The target was sulfurtransferase complex subunit TusB from a Theionarchaea archaeon: MLYIVNKSPYSSHSLESCLKIAKEGDSVLLIEDGVLGVSHELVSKTQEKGISVYVLEADAHARGIQSPIPVVDYGGFVDLVAADGVVTWS

The starting antibody Fv, numbered sequentially along each chain, was: VH: QVQLQQSGSEMARPGASVKLPCKASGDGFVTRDIHWVKQRHGHGPEWIGNITPVPGEANYAEKFKNKVTLTVDRSSRTVYMHLSRLTSEDSAVYYCTRQEKGQAMAYWGQGTSLTVSS VL: DILMTQTPLSLPVSLGDQASISCRSSQNLLNSYGNNLLEWYLQRPGQSPKLLIYKGSNRASGVPDRFSGSGSGTDFTLKISRVEAEDLGIYYCFQYRQTPYTFGGGTKLEIK

Folding the sequences together gives this model.
């Protein structure tokens, strides 16, 4: 399952609640304001649960963010969406 | 069913470069780590590094950082390990391996035997 | 780097014996979710390594129940209840808690 999270963990519980549902082998893609959370401790906790976490390049670039976690362009986004079921998590 | 296809044998001269393929079949290629492992004859295995096909960024053990480059061609479902400035110490079997849920190196290729000699 | 120490280096057995192999790590391999990031492999002569045990104690698919993994944190044990000819080879432990990922030095299981 690919979970798309578009809200910052500093202002929303979206990533925290997503972590409760997501399972080992699932993926999370941070988009829009979700990219503000690339250094948040919830990202580290998600990765420790065996869940891959990505950041959309366009949204990180638009916000001047240098990501310490894997960055995907729109081609990579399309590949992620094609490979799995998708849930938008707000 | 996941399978990792590697070339059987490769020969090279000192100072040259070589590109070792690892072709993956089965589901899950896009989000699973592919690891590379070196094993010299009579020695234990040694982790070289890994790459995830999306986004295609690699991590390396410091020892291999200036020797190895990992790349991926997603359309052919193939990961490549590039070895540069070859010496006799690079003569080894090189395995590619693939992650599965909860398992770091669940699937192993048959290995490529690289011989570097003058 | 996390040092992985296996004992013994060589373990001579008769078929049908019980065998026990130890692996110790220089750092705790337990993550915040209670998983030990440790695997065991068997490499039979002339073959690729094969996953036996993941997360310290779980058998991989197709691995006989005579193999069991135990331990936590820094001390891990692989046991074989009744050694068969196909079990001969070199056993390696492996940690993926922290890069660079590292293997133990190996334990050769061989006939007396």
């Amino acid at each position: 399952m690919l979970y798309i999270v578009n809200k910052s963990p500093y202002s929303s519980h979206s990533l925290e609640s997503c972590l409760k549902i997501a399972k080992e082998g699932d993926s999370v893609l941070l988009i829009e304001d979700g990219v503000l959370g690339v250094s948040h401790e919830l990202v580290s906790k998600t990765q420790e649960k065996g869940i891959s976490v990505y950041v959309l390049e366009a949204d990180a670039h638009a916000r001047g963010i240098q990501s310490p976690i894997p960055v995907v362009d729109y081609g990579g986004f399309v590949d992620l969406v094609a490979a799995d079921g998708v849930v938008t998590w707000s | 069913q996941v399978q990792l296809q590697q070339s059987g044998s490769e020969m090279a001269r000192p100072g040259a470069s070589v590109k070792l393929p690892c072709k993956a079949s089965g589901d899950g290629f896009v989000t699973r780590d592919i690891h590379w492992v070196k094993q010299r004859h009579g020695h234990g295995p040694e982790w070289i590094g890994n790459i995830t096909p999306v986004p295609g960024e690699a991590n390396y053990a410091e020892k291999f950082k200036n020797k190895v480059t990992l790349t991926v061609d997603r359309s052919s479902r193939t990961v490549y390990m590039h070895l540069s400035r070859l010496t006799s110490e690079d003569s080894a079997v090189y395995y590619c391996t693939r992650q599965e849920k909860g398992q770091a190196m669940a699937y192993w290729g048959q290995g490529t035997s690289l011989t570097v000699s003058s | 780097d996390i040092l992985m120490t296996q004992t013994p280096l060589s373990l001579p057995v008769s078929l049908g014996d019980q065998a026990s192999i130890s692996c110790r790590s220089s750092q705790n391999l337990l993550n915040s979710y209670g998983n030990n990031l440790l695997e065991w492999y068997l490499q039979r002569p002339g073959q690729s390594p094969k996953l036996l045990i993941y997360k310290g104690s779980n058998r991989a698919s197709g691995v006989p129940d005579r193999f069991s993994g135990s331990g936590s944190g820094t001390d891990f044990t692989l046991k074989i209840s009744r050694v068969e000819a196909e079990d001969l080879g070199i056993y390696y432990c492996f940690q993926y808690r922290q890069t660079p990922y590292t293997f133990g030095g190996g334990t050769k299981l061989e006939i007396k």

Every structure and binding effect here was computed, and none was measured.

The first design made the substitution H:Glu57→Gln in CDR-H2 (H: and L: mark the heavy and light chains, and target residues have no prefix). Relative to the starting antibody, it was predicted to favor complex formation. The glutamate had grazed Pro70 and Val71, and the glutamine grazed only Pro70, so the contacts did not explain the gain. This design became the incumbent, the best so far and the base for further substitutions.

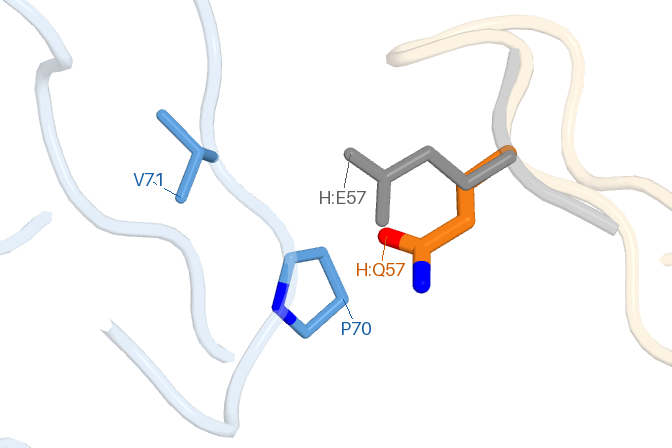
H:Glu57→Gln beside Pro70 and Val71, with the old side chain gray, the new one orange and target residues blue. Throughout, dashed lines are the polar contacts of just the one model drawn; the text follows the consensus of the predictions, so the two can differ.

H:Arg32→Leu + H:Lys101→Arg + L:Ser32→Thr + L:Tyr33→Phe rendered the modelled binder less potent than the incumbent. H:Leu32 lost the arginine's hydrogen bond to the Gly25 backbone, and L:Phe33, lacking a hydroxyl, kept its packing but lost the bond to the Lys45 backbone. New salt bridges from H:Arg101 to Asp26 and from L:Arg97 to Glu48 apparently did not compensate.

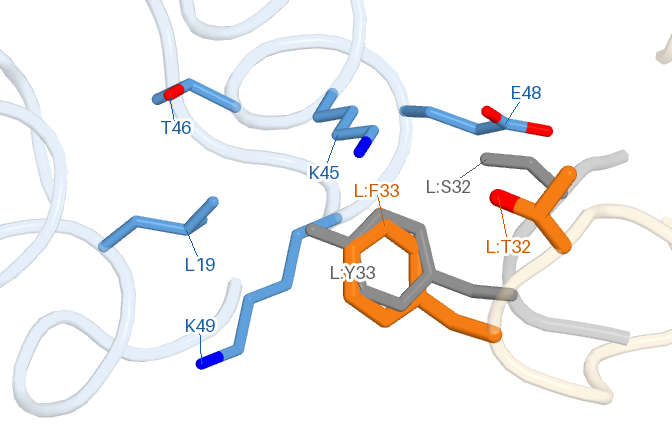
L:Tyr33→Phe + L:Ser32→Thr near Lys45, Glu48 and Lys49.

Introduced into the incumbent, H:Val30→Leu + H:Pro55→Ala + L:Leu37→Lys produced a large predicted gain in binding. In CDR-H1, H:Leu30 lay against Asp79, whereas the valine had met Ala83. H:Ala55 kept Pro70 but gave up Tyr54 and Val72, while H:Thr31, H:Thr52 and H:Val54 all gained contact with the target's Tyr54. Removing the rigid proline may have let the loops settle around that ring, although no substitution was tested alone. L:Lys37 made no lasting contact. All three were carried forward.

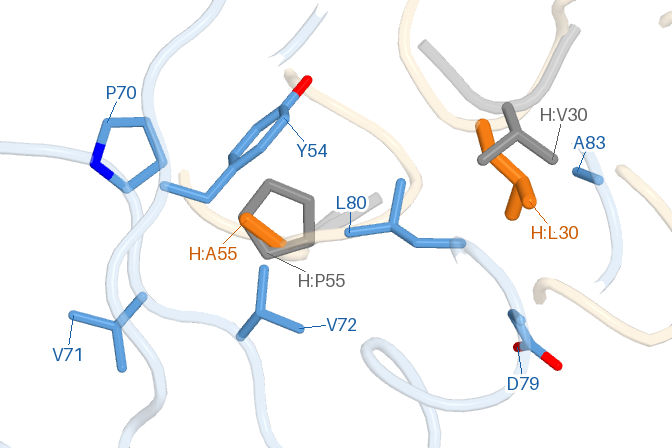
H:Pro55→Ala + H:Val30→Leu with Tyr54, Pro70, Asp79 and Ala83.

Next came H:Ala55→Tyr + H:Lys101→Gly + H:Gly102→Ser + L:Tyr33→Phe, and the prediction was sharply reduced binding. H:Tyr55 reached Val71, but H:Thr31 left Tyr54, and H:Gly101 had no side chain to lay across Glu24 and Gly25. The hydrogen bonds to the Gly25 and Lys45 backbones also disappeared. The incumbent stayed.

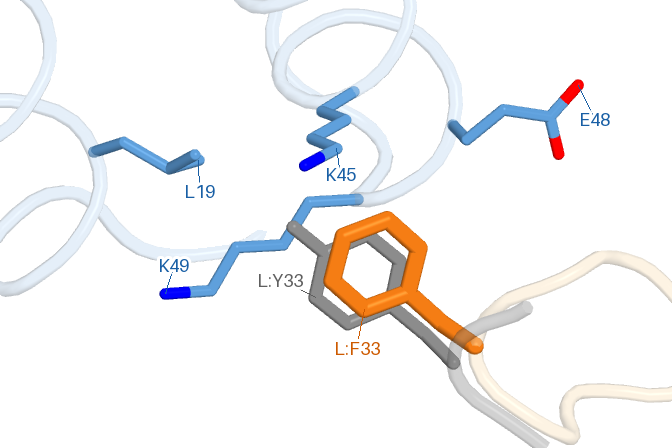
L:Tyr33→Phe among Leu19, Lys45, Glu48 and Lys49.

Carrying H:Gln103→Ile, the binder was expected to attach about as firmly as the incumbent. Neither side chain at this CDR-H3 position held a contact with the target, which probably made its polarity unimportant. The substitution was not kept.

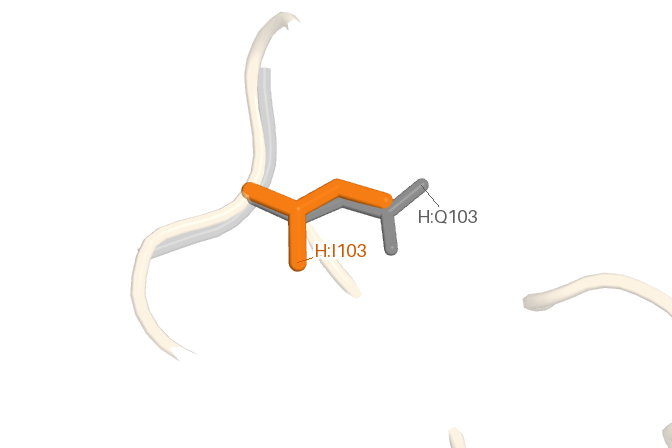
H:Gln103→Ile, with no target residue close enough to draw.

Once H:Ala55→Ile + H:Gly102→Thr + L:Asn31→Asp was in place, the modelled binder held the target far more loosely. H:Ile55 added contact with Tyr54 and H:Thr102 bonded to Glu24, but H:Thr52 and H:Gln57 lost their packing. Glu48 lost both its backbone hydrogen bond from L:Asn31 and its salt bridge with L:Arg97. Aspartate cannot donate that bond, and its charge may have repelled the glutamate.

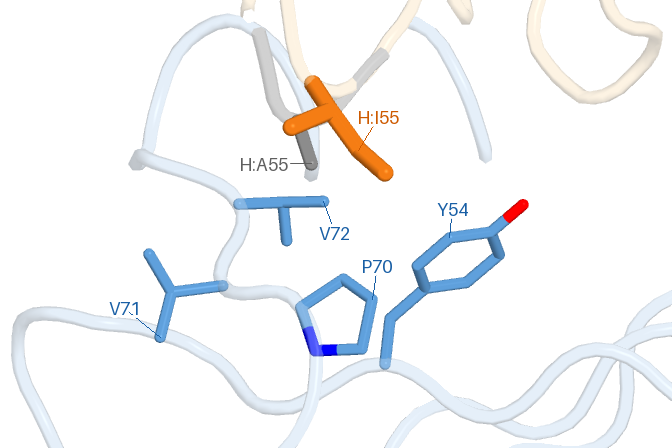
H:Ala55→Ile beside Tyr54, Pro70, Val71 and Val72.

Relative to the incumbent, H:Leu30→Phe + H:Val54→Tyr + L:Asn31→Ile + L:Arg97→Leu seemed in the computation to strongly disfavor complex formation. The variant could not be placed reliably on the target, so its contacts were unknown. H:Val54 had nestled among Tyr54, Val72, Gly76 and Leu80, where a tyrosine might not fit, and both light-chain substitutions removed polar partners of Glu48.

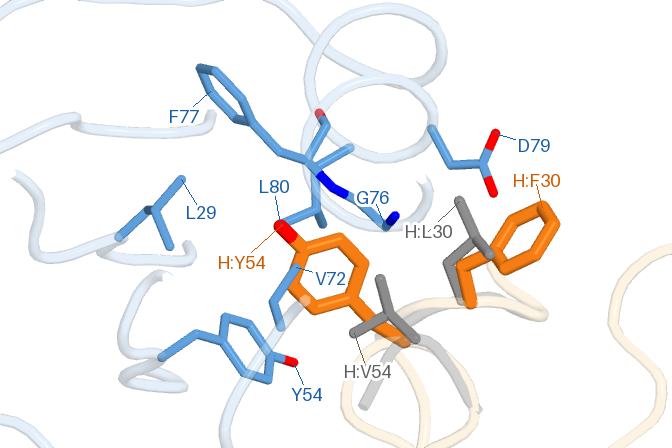
H:Val54→Tyr + H:Leu30→Phe laid onto the earlier design's pose, near Tyr54, Val72, Asp79 and Leu80.

H:Ala58→Val left the binder's predicted potency about equal to the incumbent's. Neither residue at this CDR-H2 position engaged the target, so the extra bulk presumably had nothing to offer. Alanine stayed in the incumbent.

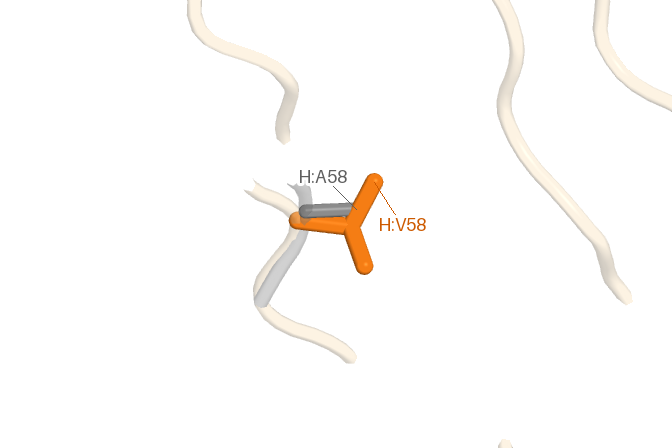
H:Ala58→Val, with no target residue within drawing range.

Introduced together, H:Leu30→Lys + H:Thr31→Ser + H:Val54→Leu + H:Gly102→Ser produced a large loss in computed binding. H:Lys30 formed a salt bridge with Asp79, but the framework residue H:Arg74 lost its bridges to both Asp73 and Asp79, perhaps displaced by the new positive charge. H:Ser31 only brushed Tyr54, and H:Arg32 lost its bond to Gly25. H:Leu54 kept the valine's partners.

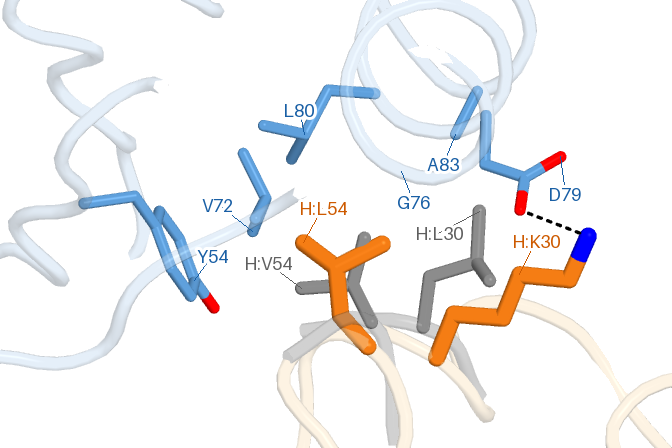
H:Val54→Leu + H:Leu30→Lys with Tyr54, Val72, Asp79 and Leu80.

For L:Tyr33→Gln, the prediction was reduced binding. Glutamine still rested against Glu48 and Lys49, but the hydrogen bond to the Lys45 backbone was gone. As a lone substitution, it tied the loss to this CDR-L1 position, where tyrosine's ring probably held its hydroxyl at a reach that glutamine could not match.

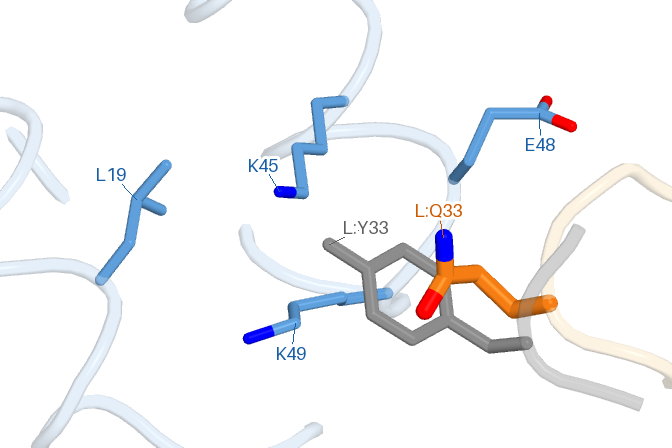
L:Tyr33→Gln near Leu19, Lys45, Glu48 and Lys49.

Carrying H:Arg32→Tyr + L:Tyr33→Phe + L:Lys55→Arg + L:Arg97→Glu, the binder was predicted to attach much less firmly. L:Arg55 preserved the salt bridge to Glu24, but the charge reversal in CDR-L3 broke the one to Glu48. The bonds to the Gly25 and Lys45 backbones vanished too, and any of these losses could have contributed.

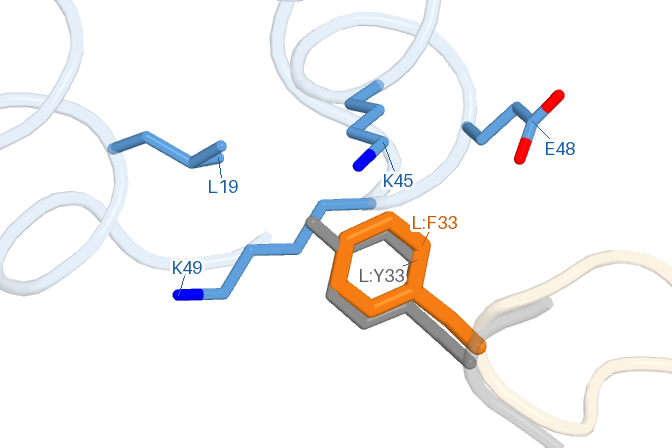
L:Tyr33→Phe beside Lys45, Glu48 and Lys49.

Once H:Thr52→Val + H:Ala55→Ile + H:Gln57→Leu was made, the binder was expected to bind far more loosely. H:Ile55 reached the target's Tyr54, but H:Val52 scarcely met that ring and H:Val54 lost it, as though isoleucine had crowded out its neighbors. H:Leu57 left Pro70, and H:Arg74 lost Asp73. The more hydrophobic loop was not kept.

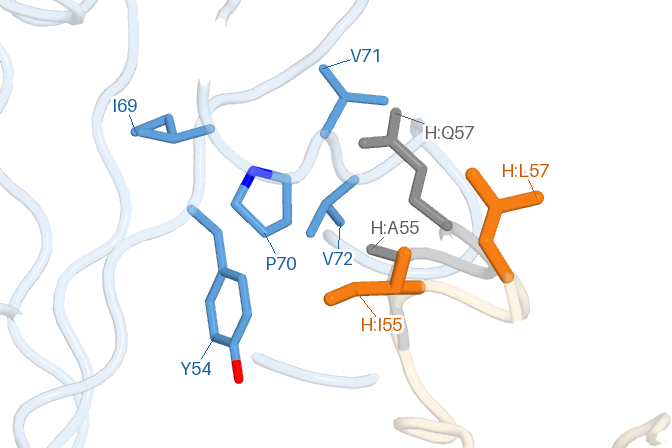
H:Ala55→Ile + H:Gln57→Leu with Tyr54 and the stretch from Ile69 to Val72.

Relative to the incumbent, H:Gly102→Leu seemed to leave modelled complex formation essentially unaffected. Leucine leaned on Glu24, which glycine had only skimmed, and L:Asn31 gained a hydrogen bond to Glu48. The contacts did not explain why these additions brought no benefit, and glycine remained.

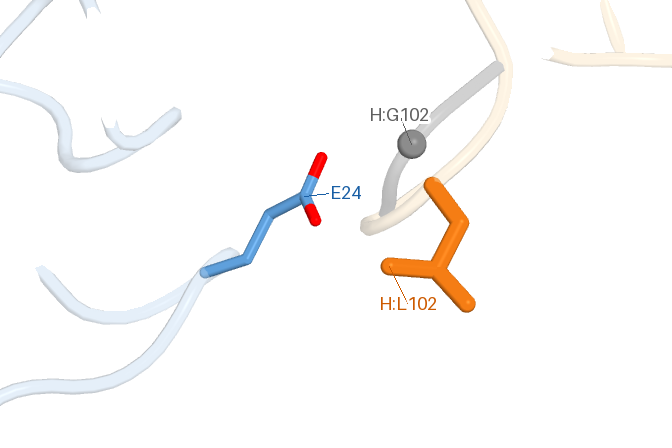
H:Gly102→Leu next to Glu24.

H:Gln57→Tyr + H:Ala58→Val + H:Met105→Leu + L:Leu30→Val was predicted to render the binder more potent than the incumbent. Glutamine had touched only Pro70, whereas H:Tyr57 spread over Ile69 and Pro70 and hydrogen-bonded to the Pro68 backbone. The other three made no stable contact, and H:Ala58→Val alone had been neutral, so the tyrosine was the likeliest contributor, though it was not isolated. All four entered the new incumbent.

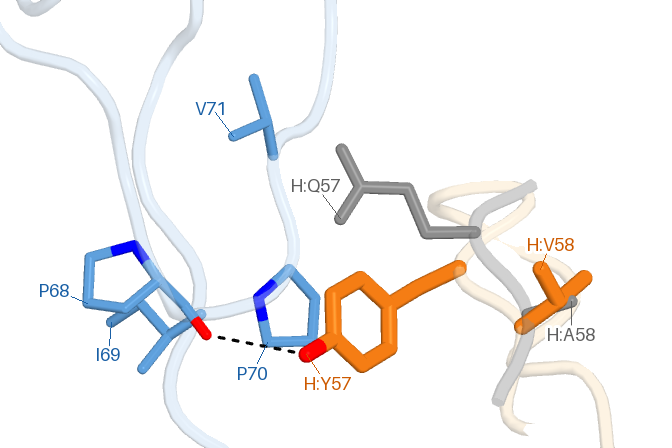
H:Gln57→Tyr + H:Ala58→Val with Pro68, Ile69, Pro70 and Val71.

Introduced into that incumbent, H:Tyr57→Arg + L:Asn31→Asp + L:Tyr33→Pro produced a large predicted loss in binding. H:Arg57 kept the Pro68 bond but not the ring's packing. CDR-L1 shed hydrogen bonds at both substituted positions and from the backbone of L:Ser32, and L:Arg97 parted from Glu48. An added negative charge and a rigid proline probably suited this patch poorly.

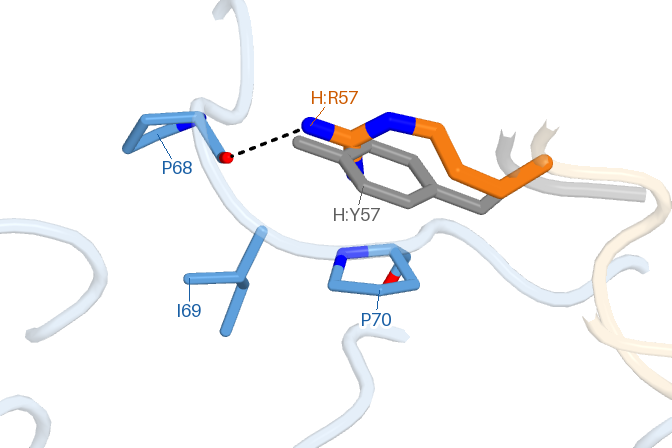
H:Tyr57→Arg beside Pro68, Ile69 and Pro70.

Then came H:Thr31→His + H:Tyr57→Phe + L:Lys55→Asn, with a prediction of greatly reduced binding. H:Phe57 covered Pro68 through Pro70 but had no hydroxyl for the backbone bond. H:Thr31's packing against Tyr54 gave way to glancing contacts, H:Arg32 lost its bond to Gly25, and neutral L:Asn55 could not form a salt bridge with Glu24. The incumbent stayed.

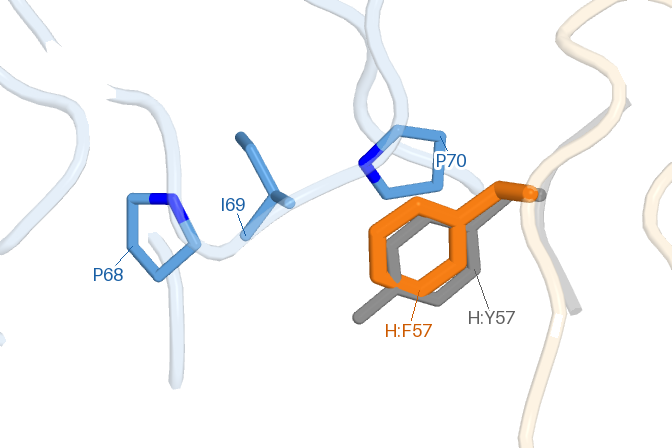
H:Tyr57→Phe beside Pro68, Ile69 and Pro70.

The best design overall therefore carried H:Val30→Leu + H:Pro55→Ala + H:Glu57→Tyr + H:Ala58→Val + H:Met105→Leu + L:Leu30→Val + L:Leu37→Lys. It was predicted to bind far better than the starting antibody, through a confidently modelled interface.

Its sequence was: VH: QVQLQQSGSEMARPGASVKLPCKASGDGFLTRDIHWVKQRHGHGPEWIGNITPVAGYVNYAEKFKNKVTLTVDRSSRTVYMHLSRLTSEDSAVYYCTRQEKGQALAYWGQGTSLTVSS VL: DILMTQTPLSLPVSLGDQASISCRSSQNLVNSYGNNKLEWYLQRPGQSPKLLIYKGSNRASGVPDRFSGSGSGTDFTLKISRVEAEDLGIYYCFQYRQTPYTFGGGTKLEIK

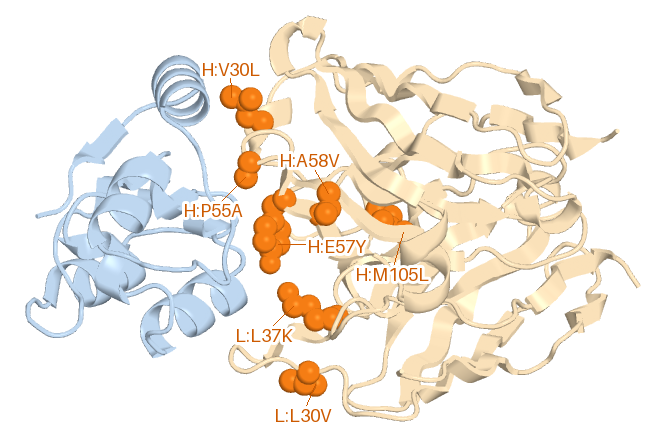
The whole final complex, with the target pale blue, the binder pale orange and side chains that differ from the start as orange spheres.

So what did TusB want from a binder? Around Tyr54, Pro70, Asp79 and Leu80, the predictions favored close packing by modest side chains: H:Leu30, H:Thr31, H:Val54 and a small H:Ala55. They also favored tyrosines that both packed and bonded to the target's backbone, with H:Tyr57 reaching Pro68 and L:Tyr33 reaching Lys45.

The target's acidic residues were best met, in these models, by positive or polar partners: H:Arg74 for Asp73 and Asp79, L:Lys55 for Glu24, and L:Arg97, L:Asn31 and L:Ser32 for Glu48. H:Arg32 bonded to Gly25, with H:Lys101 lying along the same loop.

The predictions went against designs that put acids near Glu48, bulk in place of H:Ala55 or a competing positive charge beside Asp79, and against those that gave up hydrogen bonds to the target's backbone. Most of that evidence came from combined substitutions, but new contacts repeatedly failed to make up for lost polar ones.